# Mutating a nanobody against a bacterial leucine-rich repeat protein

The target was a bacterial leucine-rich repeat domain-containing protein, and the sequence used may represent just one domain. The site lay toward its C-terminal end, around a short strand and the nearby loops and helix, where leucines are interspersed with small or polar residues.

Target sequence: MERNEAYREAEQKIEAARRSGAKELDLSVRRGGYKTPKLTALPESLGQFTQLQSLNLTNNQLTTLPEWLGQLTQLQSLNLSTN

Starting nanobody (VHH): DVQLVESGGGLVQAGGSLRVSCAASGRTFSVVLSGWFRQAPGKEREFVAAIALSSDITYYADSVKGRFTISRDSAKNTVYLQMNSLKPEDTAVYYCAASETFELSRYSEPGLYEYWGQGTQVTVSS

Residues are numbered sequentially along each chain, without an antibody numbering scheme. All structures and binding outcomes here were computed, with no affinity measurements behind them.

In the starting model, the nanobody's CDR3 ran along the target strand, with Glu100, Phe102 and Leu104 making backbone hydrogen bonds to target Leu80, Leu78 and Gln76, respectively. In CDR1, Arg27 hydrogen-bonded to the backbone of target Asn83, while Phe29 and Val32 supplied hydrophobic contacts. Each trial mutated the incumbent, meaning the best nanobody so far, and was compared with it.

## Trial 1: p.Ser30Val

Ser30 in CDR1, which only grazed target Leu80, became valine. Predicted affinity was essentially unchanged, and the starting design remained the incumbent. Valine made the same glancing contact, probably too little to benefit from its hydrophobicity.

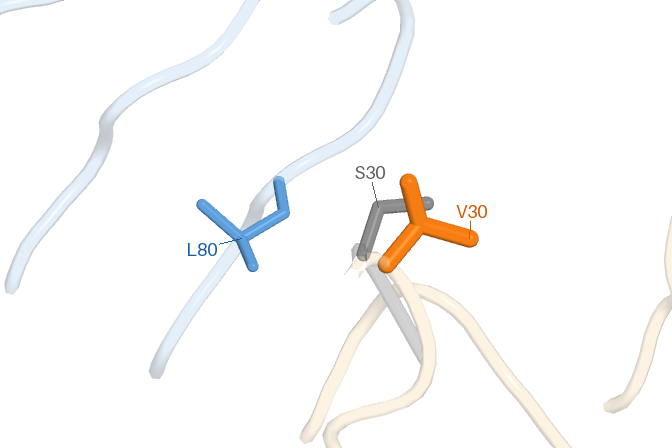
p.Ser30Val beside target Leu80, with the old side chain gray, the new one orange and target residues blue, as in all close-ups. The close-ups each come from a single predicted structure, whose polar contacts are dashed; only those that persist from model to model count as bonds in the text.

## Trial 2: p.Glu100Ser

Glu100 in CDR3 paired its backbone with target Leu80 and rested against target Ser81. Serine had a neutral predicted effect and was not kept. It preserved the backbone bond and hydrogen-bonded to Ser81, apparently an even trade for glutamate's contact.

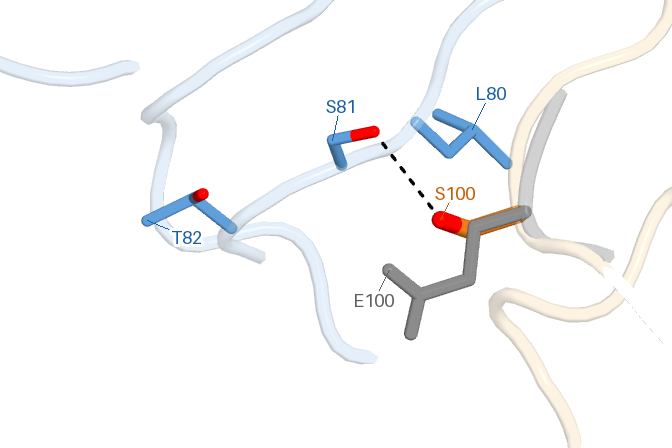
p.Glu100Ser with target Leu80, Ser81 and Thr82.

## Trial 3: p.Glu100Ala

Alanine was next in place of Glu100, the neighbor of target Leu80 and Ser81. The prediction was level with the incumbent, which stayed. The Ser81 contact disappeared while the backbone bond to Leu80 survived, suggesting that the main chain did the useful work here.

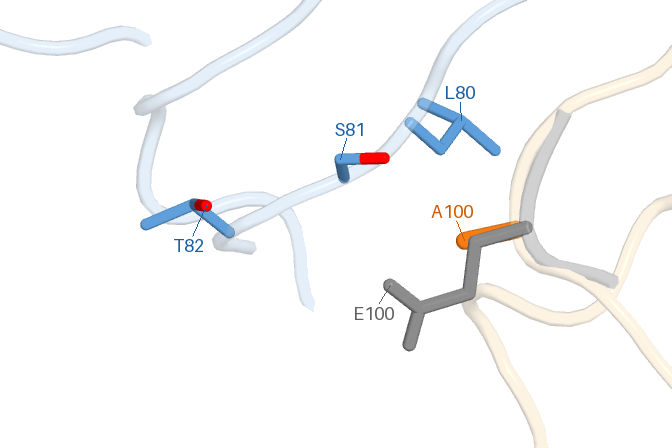
p.Glu100Ala with target Leu80, Ser81 and Thr82.

## Trial 4: p.Phe102Ala

Phe102 in CDR3 lay against target Gln76 and shared a backbone hydrogen bond with target Leu78. The alanine variant was expected to be a weaker binder and was dropped. It could not be placed reliably on the target, so its contacts were uncertain. The ring may have helped hold CDR3 against the strand.

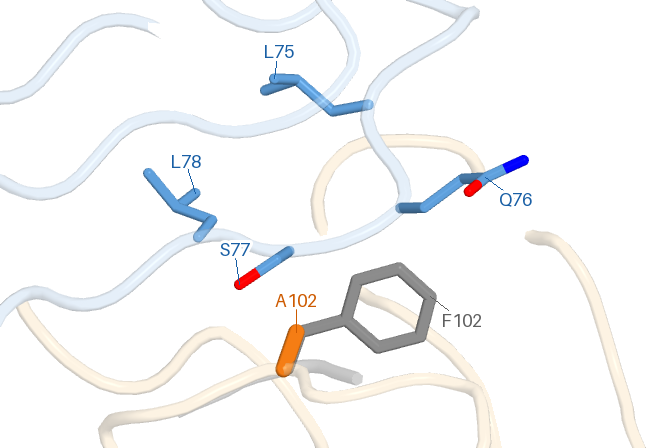
p.Phe102Ala with target Leu75, Gln76, Ser77 and Leu78.

## Trial 5: p.Ser30Ile

Isoleucine replaced Ser30 at its marginal contact with target Leu80. Predicted binding hardly moved, leaving the incumbent in place. Ile30 still only brushed Leu80, and neighboring Phe29 lost contact with target Asn83. As with valine, the added carbon seemed to find little to cover.

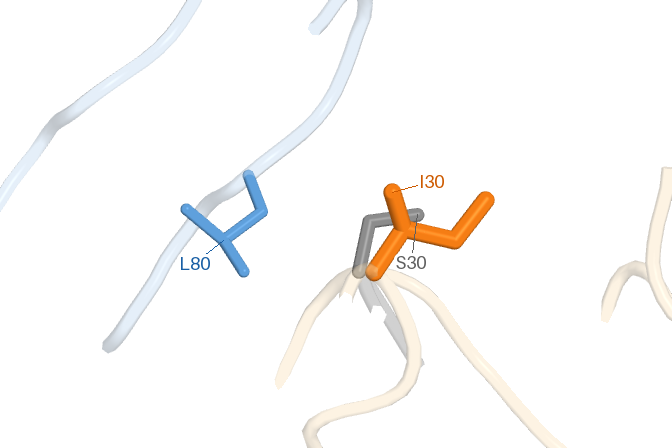
p.Ser30Ile with target Leu80.

## Trial 6: p.Glu114Asp

Glu114 in CDR3, lightly touching target Ser81, was shortened to aspartate. The variant came out about even in the prediction and was not adopted. Aspartate kept the charge but had no persistent target contact, implying that the original touch contributed little.

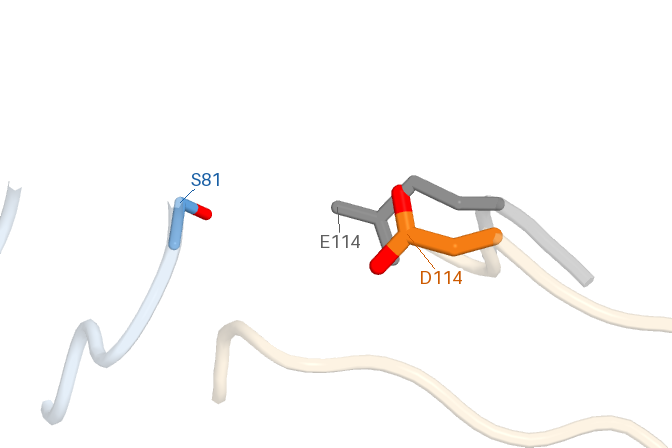
p.Glu114Asp with target Ser81.

## Trial 7: p.Phe102Leu

Leucine took the place of Phe102, which contacted target Gln76 and paired with the backbone of target Leu78. Predicted affinity decreased, so phenylalanine stayed. As with alanine, the model gave no trustworthy binding arrangement. Hydrophobicity alone was apparently insufficient, and the ring's size or flatness may have mattered.

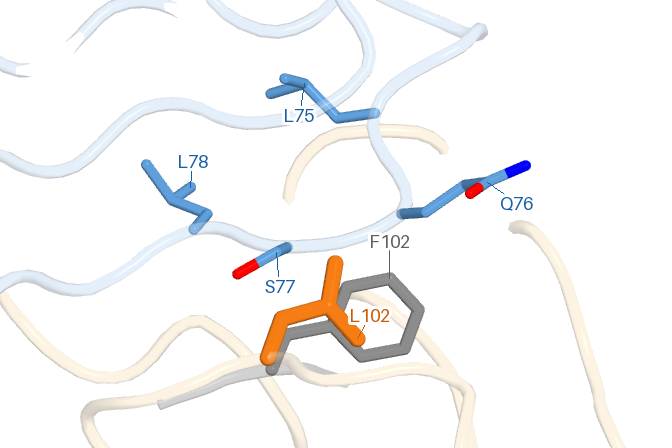
p.Phe102Leu with target Leu75, Gln76, Ser77 and Leu78.

## Trial 8: p.Ser55Gln

Ser55 in CDR2 had no consistent contact with the target and was changed to glutamine. Predicted binding was stronger, and this variant became the incumbent. Gln55 hydrogen-bonded to the backbone of target Leu69 and Leu72 and settled against target Leu75. Backbone groups near the end of a helix often lack partners, and the longer side chain probably brought its amide within reach of them.

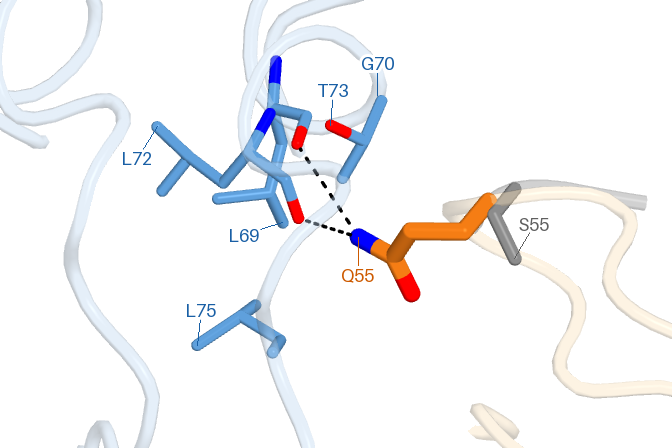
p.Ser55Gln with target Leu69, Gly70, Leu72, Thr73 and Leu75.

## Trial 9: p.Gln55Asn

The new Gln55, bonded to the backbone of target Leu69 and Leu72 and touching target Leu75, became asparagine. This came out behind in the prediction, and glutamine was retained. Asn55 merely skimmed target Gly70, Leu72 and Thr73, without the hydrogen bonds. Asparagine offers the same amide on a chain one methylene shorter, which pointed to reach as the requirement.

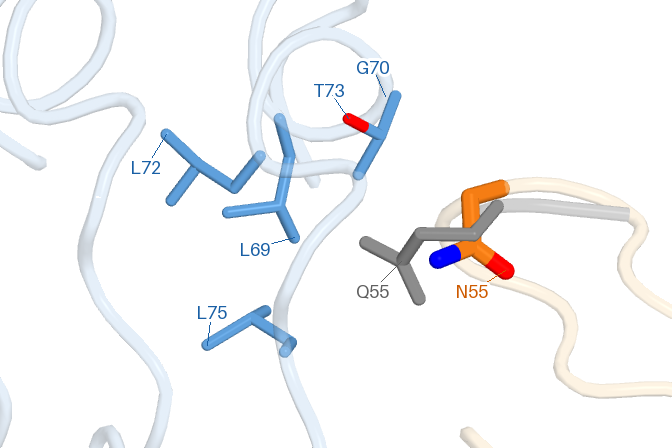
p.Gln55Asn with target Leu69, Gly70, Leu72, Thr73 and Leu75.

## Trial 10: p.Ser54His

Ser54 in CDR2, in faint contact with target Leu69, Gly70 and Leu78, was replaced by histidine. Predicted affinity held steady, and the incumbent stood. His54 nestled against target Leu75 and Leu78. Meanwhile Gln55 traded its bond to the target Leu69 backbone for one to Gly70 and picked up Thr73. The contacts may have been rearranged more than strengthened.

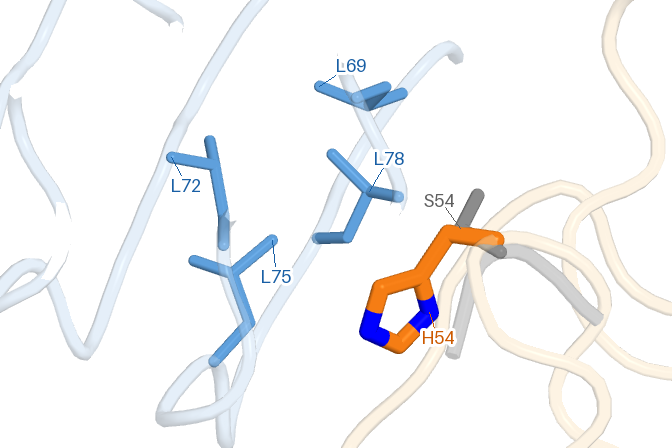
p.Ser54His with target Leu69, Leu72, Leu75 and Leu78.

## Trial 11: p.Phe102His

Histidine was substituted for Phe102, at its contacts with target Gln76 and Leu78. The predicted effect was negative, and the mutation was discarded. His102 kept both contacts and added a hydrogen bond through its backbone to target Ser77, while the nanobody's Glu103 lost its own bond to that serine. A flat ring seemed to preserve the arrangement, but this smaller, more polar one was evidently an incomplete substitute.

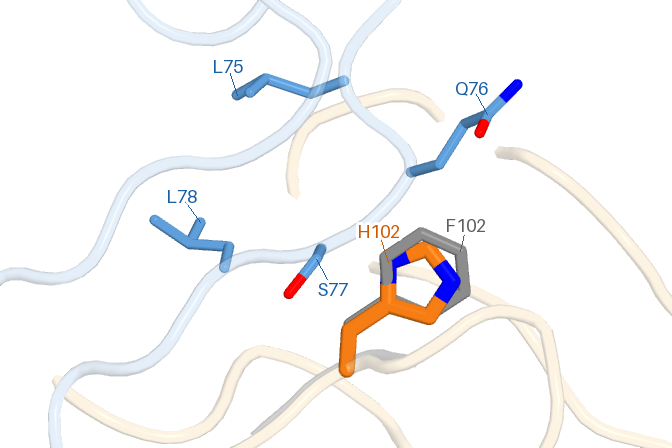
p.Phe102His with target Leu75, Gln76, Ser77 and Leu78.

## Trial 12: p.Phe29Ser

Phe29 in CDR1 spread across target Leu62, Thr63, Thr64 and Asn83. With serine there, predicted binding was weaker, so the incumbent was kept. Ser29 offered only a hydrogen bond to the backbone of target Thr63. Arg27 also lost its bond to the target Asn83 backbone, and Gln55 its bond to target Leu69. The ring probably both covered this patch and steadied other contacts.

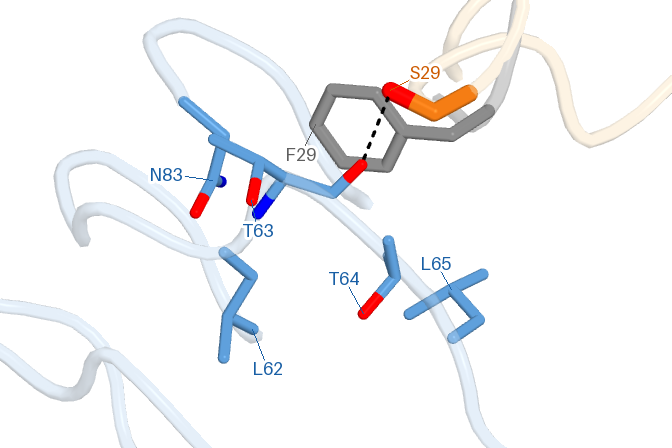
p.Phe29Ser with target Leu62, Thr63, Thr64, Leu65 and Asn83.

## Trial 13: p.Thr101Ile

Thr101 in CDR3, which sat against target Asn79, became isoleucine. Predicted affinity increased, giving a new incumbent with both Gln55 and Ile101. The partner was still Asn79, so the contacts alone did not explain the gain. Isoleucine retains threonine's beta branching, which favors an extended backbone, and its extra nonpolar surface may have fitted more snugly.

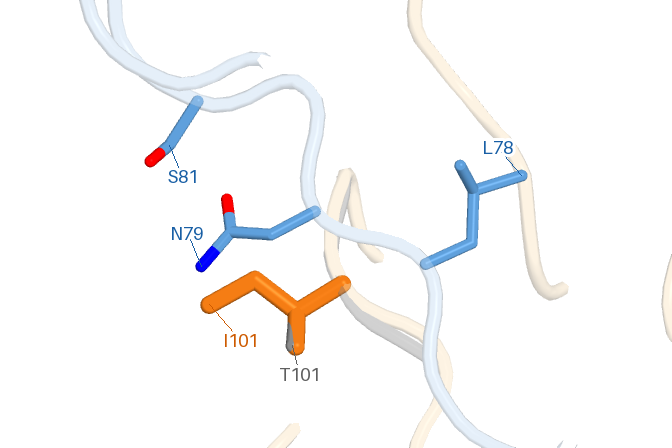
p.Thr101Ile with target Leu78, Asn79 and Ser81.

## Trial 14: p.Ile101Leu

Ile101, lying against target Asn79, was exchanged for its isomer leucine. The variant was expected to be a weaker binder, and isoleucine stayed. Leucine also contacted Asn79, so shape was the likelier cause. Its branch sits one carbon farther out, which may have suited the strand pairing less well.

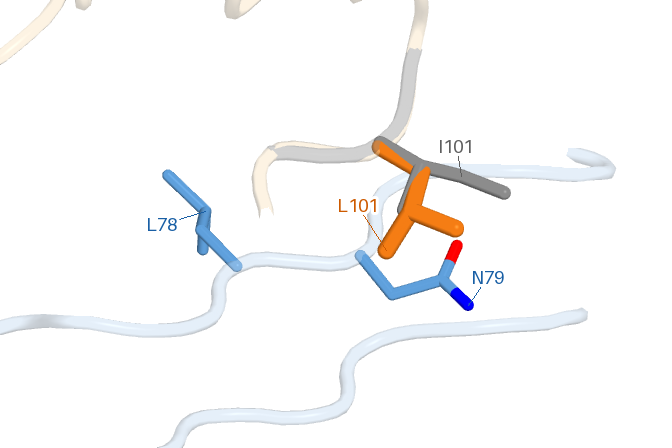
p.Ile101Leu with target Leu78 and Asn79.

## Trial 15: p.Phe29Leu

Phe29, which in this incumbent covered target Leu62, Thr63 and Thr64, was changed to leucine. Predicted affinity decreased sharply, and the mutation was rejected. Leu29 retained only Thr63, although the nanobody's Ser54 gained contact with target Leu69. Together with the serine result, this suggested that the patch needed a broad ring face.

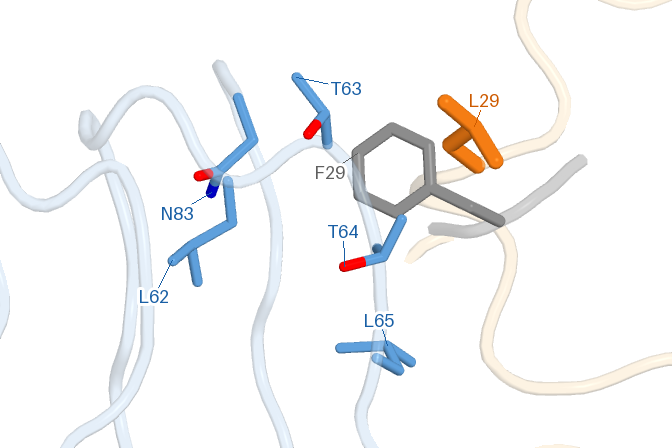
p.Phe29Leu with target Leu62, Thr63, Thr64, Leu65 and Asn83.

## Trial 16: p.Ser30Phe

Phenylalanine replaced Ser30, still at the fringe of target Leu80. It came out behind in the prediction and was not carried forward. Yet Phe30 contacted target Leu62, Thr63, Leu65, Leu80 and Asn83, so the loss was not obvious from its contacts. This overlapped the surface used by Phe29, and the ring may have crowded CDR1 where valine and isoleucine had not.

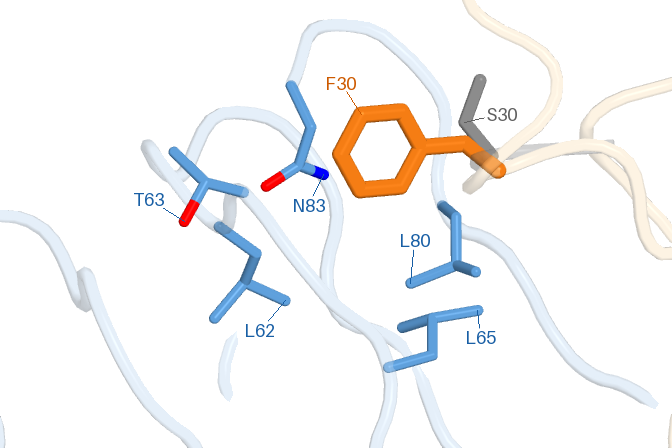
p.Ser30Phe with target Leu62, Thr63, Leu65, Leu80 and Asn83.

## Trial 17: p.Glu100His

Glu100, still backbone-bonded to target Leu80 and touching target Ser81, became histidine. The predicted effect was negligible, so the incumbent remained. His100 reproduced both interactions, and the nanobody's Ser30 made fuller contact with Leu80. This again fitted a position that worked mainly through its backbone.

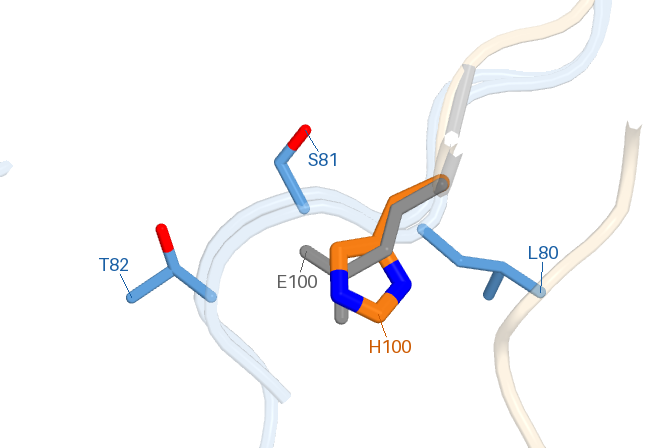
p.Glu100His with target Leu80, Ser81 and Thr82.

## Trial 18: p.Ala52Leu

Ala52 in CDR2, which had no lasting target contact, was enlarged to leucine. The variant came out ahead in the prediction and became the incumbent. Leu52 made no sustained contact either, but other nanobody residues gained some: Gln55 with target Gly70, Ile57 with target Thr73, and Phe102 with target Ser77. The benefit was probably indirect, perhaps from leucine filling space within the nanobody and supporting its loops.

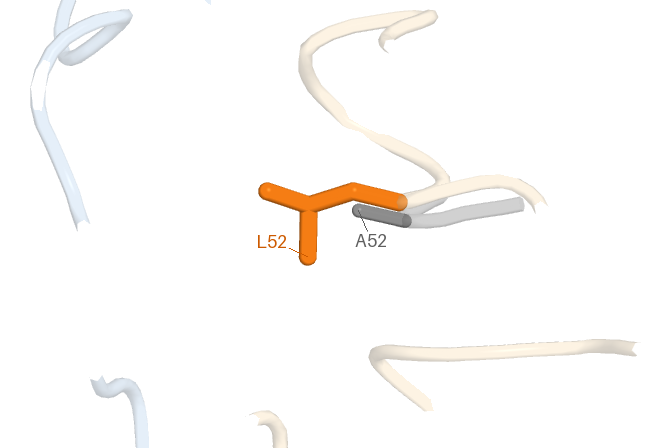
p.Ala52Leu, with no target residue close enough to be drawn.

## Trial 19: p.Ile101Gly

Glycine replaced Ile101, removing the side chain that rested on target Asn79. Predicted binding was much weaker, and the incumbent was retained. Gly101 only grazed target Leu78 and Asn79. Gln55 switched its backbone partner from target Leu69 to Leu72 and lost Gly70, while Ile57 left target Thr73. Lost packing and a more flexible CDR3 plausibly unsettled the wider interface.

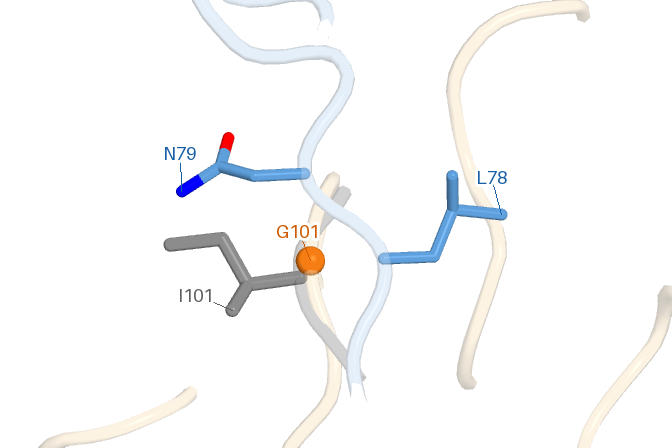
p.Ile101Gly with target Leu78 and Asn79.

## The final design and what the target wants

The best design overall came from trial 18 and carried p.Ala52Leu, p.Ser55Gln and p.Thr101Ile. It was expected to be a much stronger binder than the starting nanobody, and its interface was modelled with confidence.

Final sequence: DVQLVESGGGLVQAGGSLRVSCAASGRTFSVVLSGWFRQAPGKEREFVAAILLSQDITYYADSVKGRFTISRDSAKNTVYLQMNSLKPEDTAVYYCAASEIFELSRYSEPGLYEYWGQGTQVTVSS

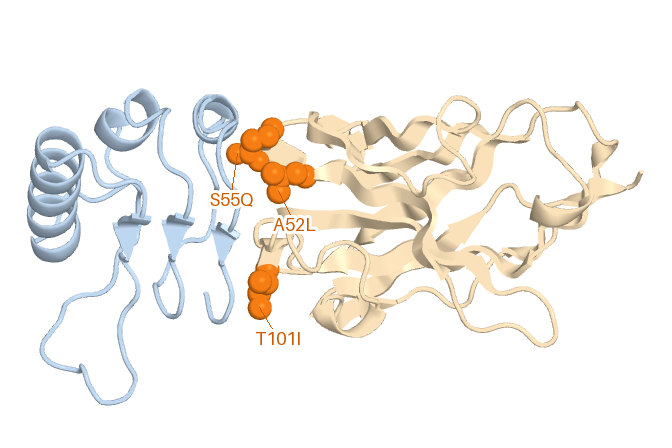
The whole final complex, with the target pale blue, the nanobody pale orange and the side chains that differ from the start as orange spheres.

The predictions favored a CDR3 laid along the target strand, with nanobody positions 100, 102 and 104 bonding backbone to backbone with target Leu80, Leu78 and Gln76. Position 100 tolerated varied side chains. Position 101 did best with beta-branched, nonpolar isoleucine against target Asn79, and position 102 with phenylalanine against target Gln76 and Ser77.

On either side, they favored phenylalanine at nanobody position 29, covering target Leu62, Thr63, Thr64 and Asn83, and glutamine at 55, long enough to reach the target backbone around Leu69. Leucine at 52 appeared to help from behind the interface. The nanobody's Arg27, Val32 and Ile57 also made contacts, but were never varied.

The changes to avoid, according to the predictions, were smaller replacements for Phe29 or Phe102, a shortened Gln55, leucine or glycine at 101, and a bulky ring at 30. Extra contacts at the margins did not by themselves improve predicted binding, which seemed to depend more on side chains of the right shape and reach.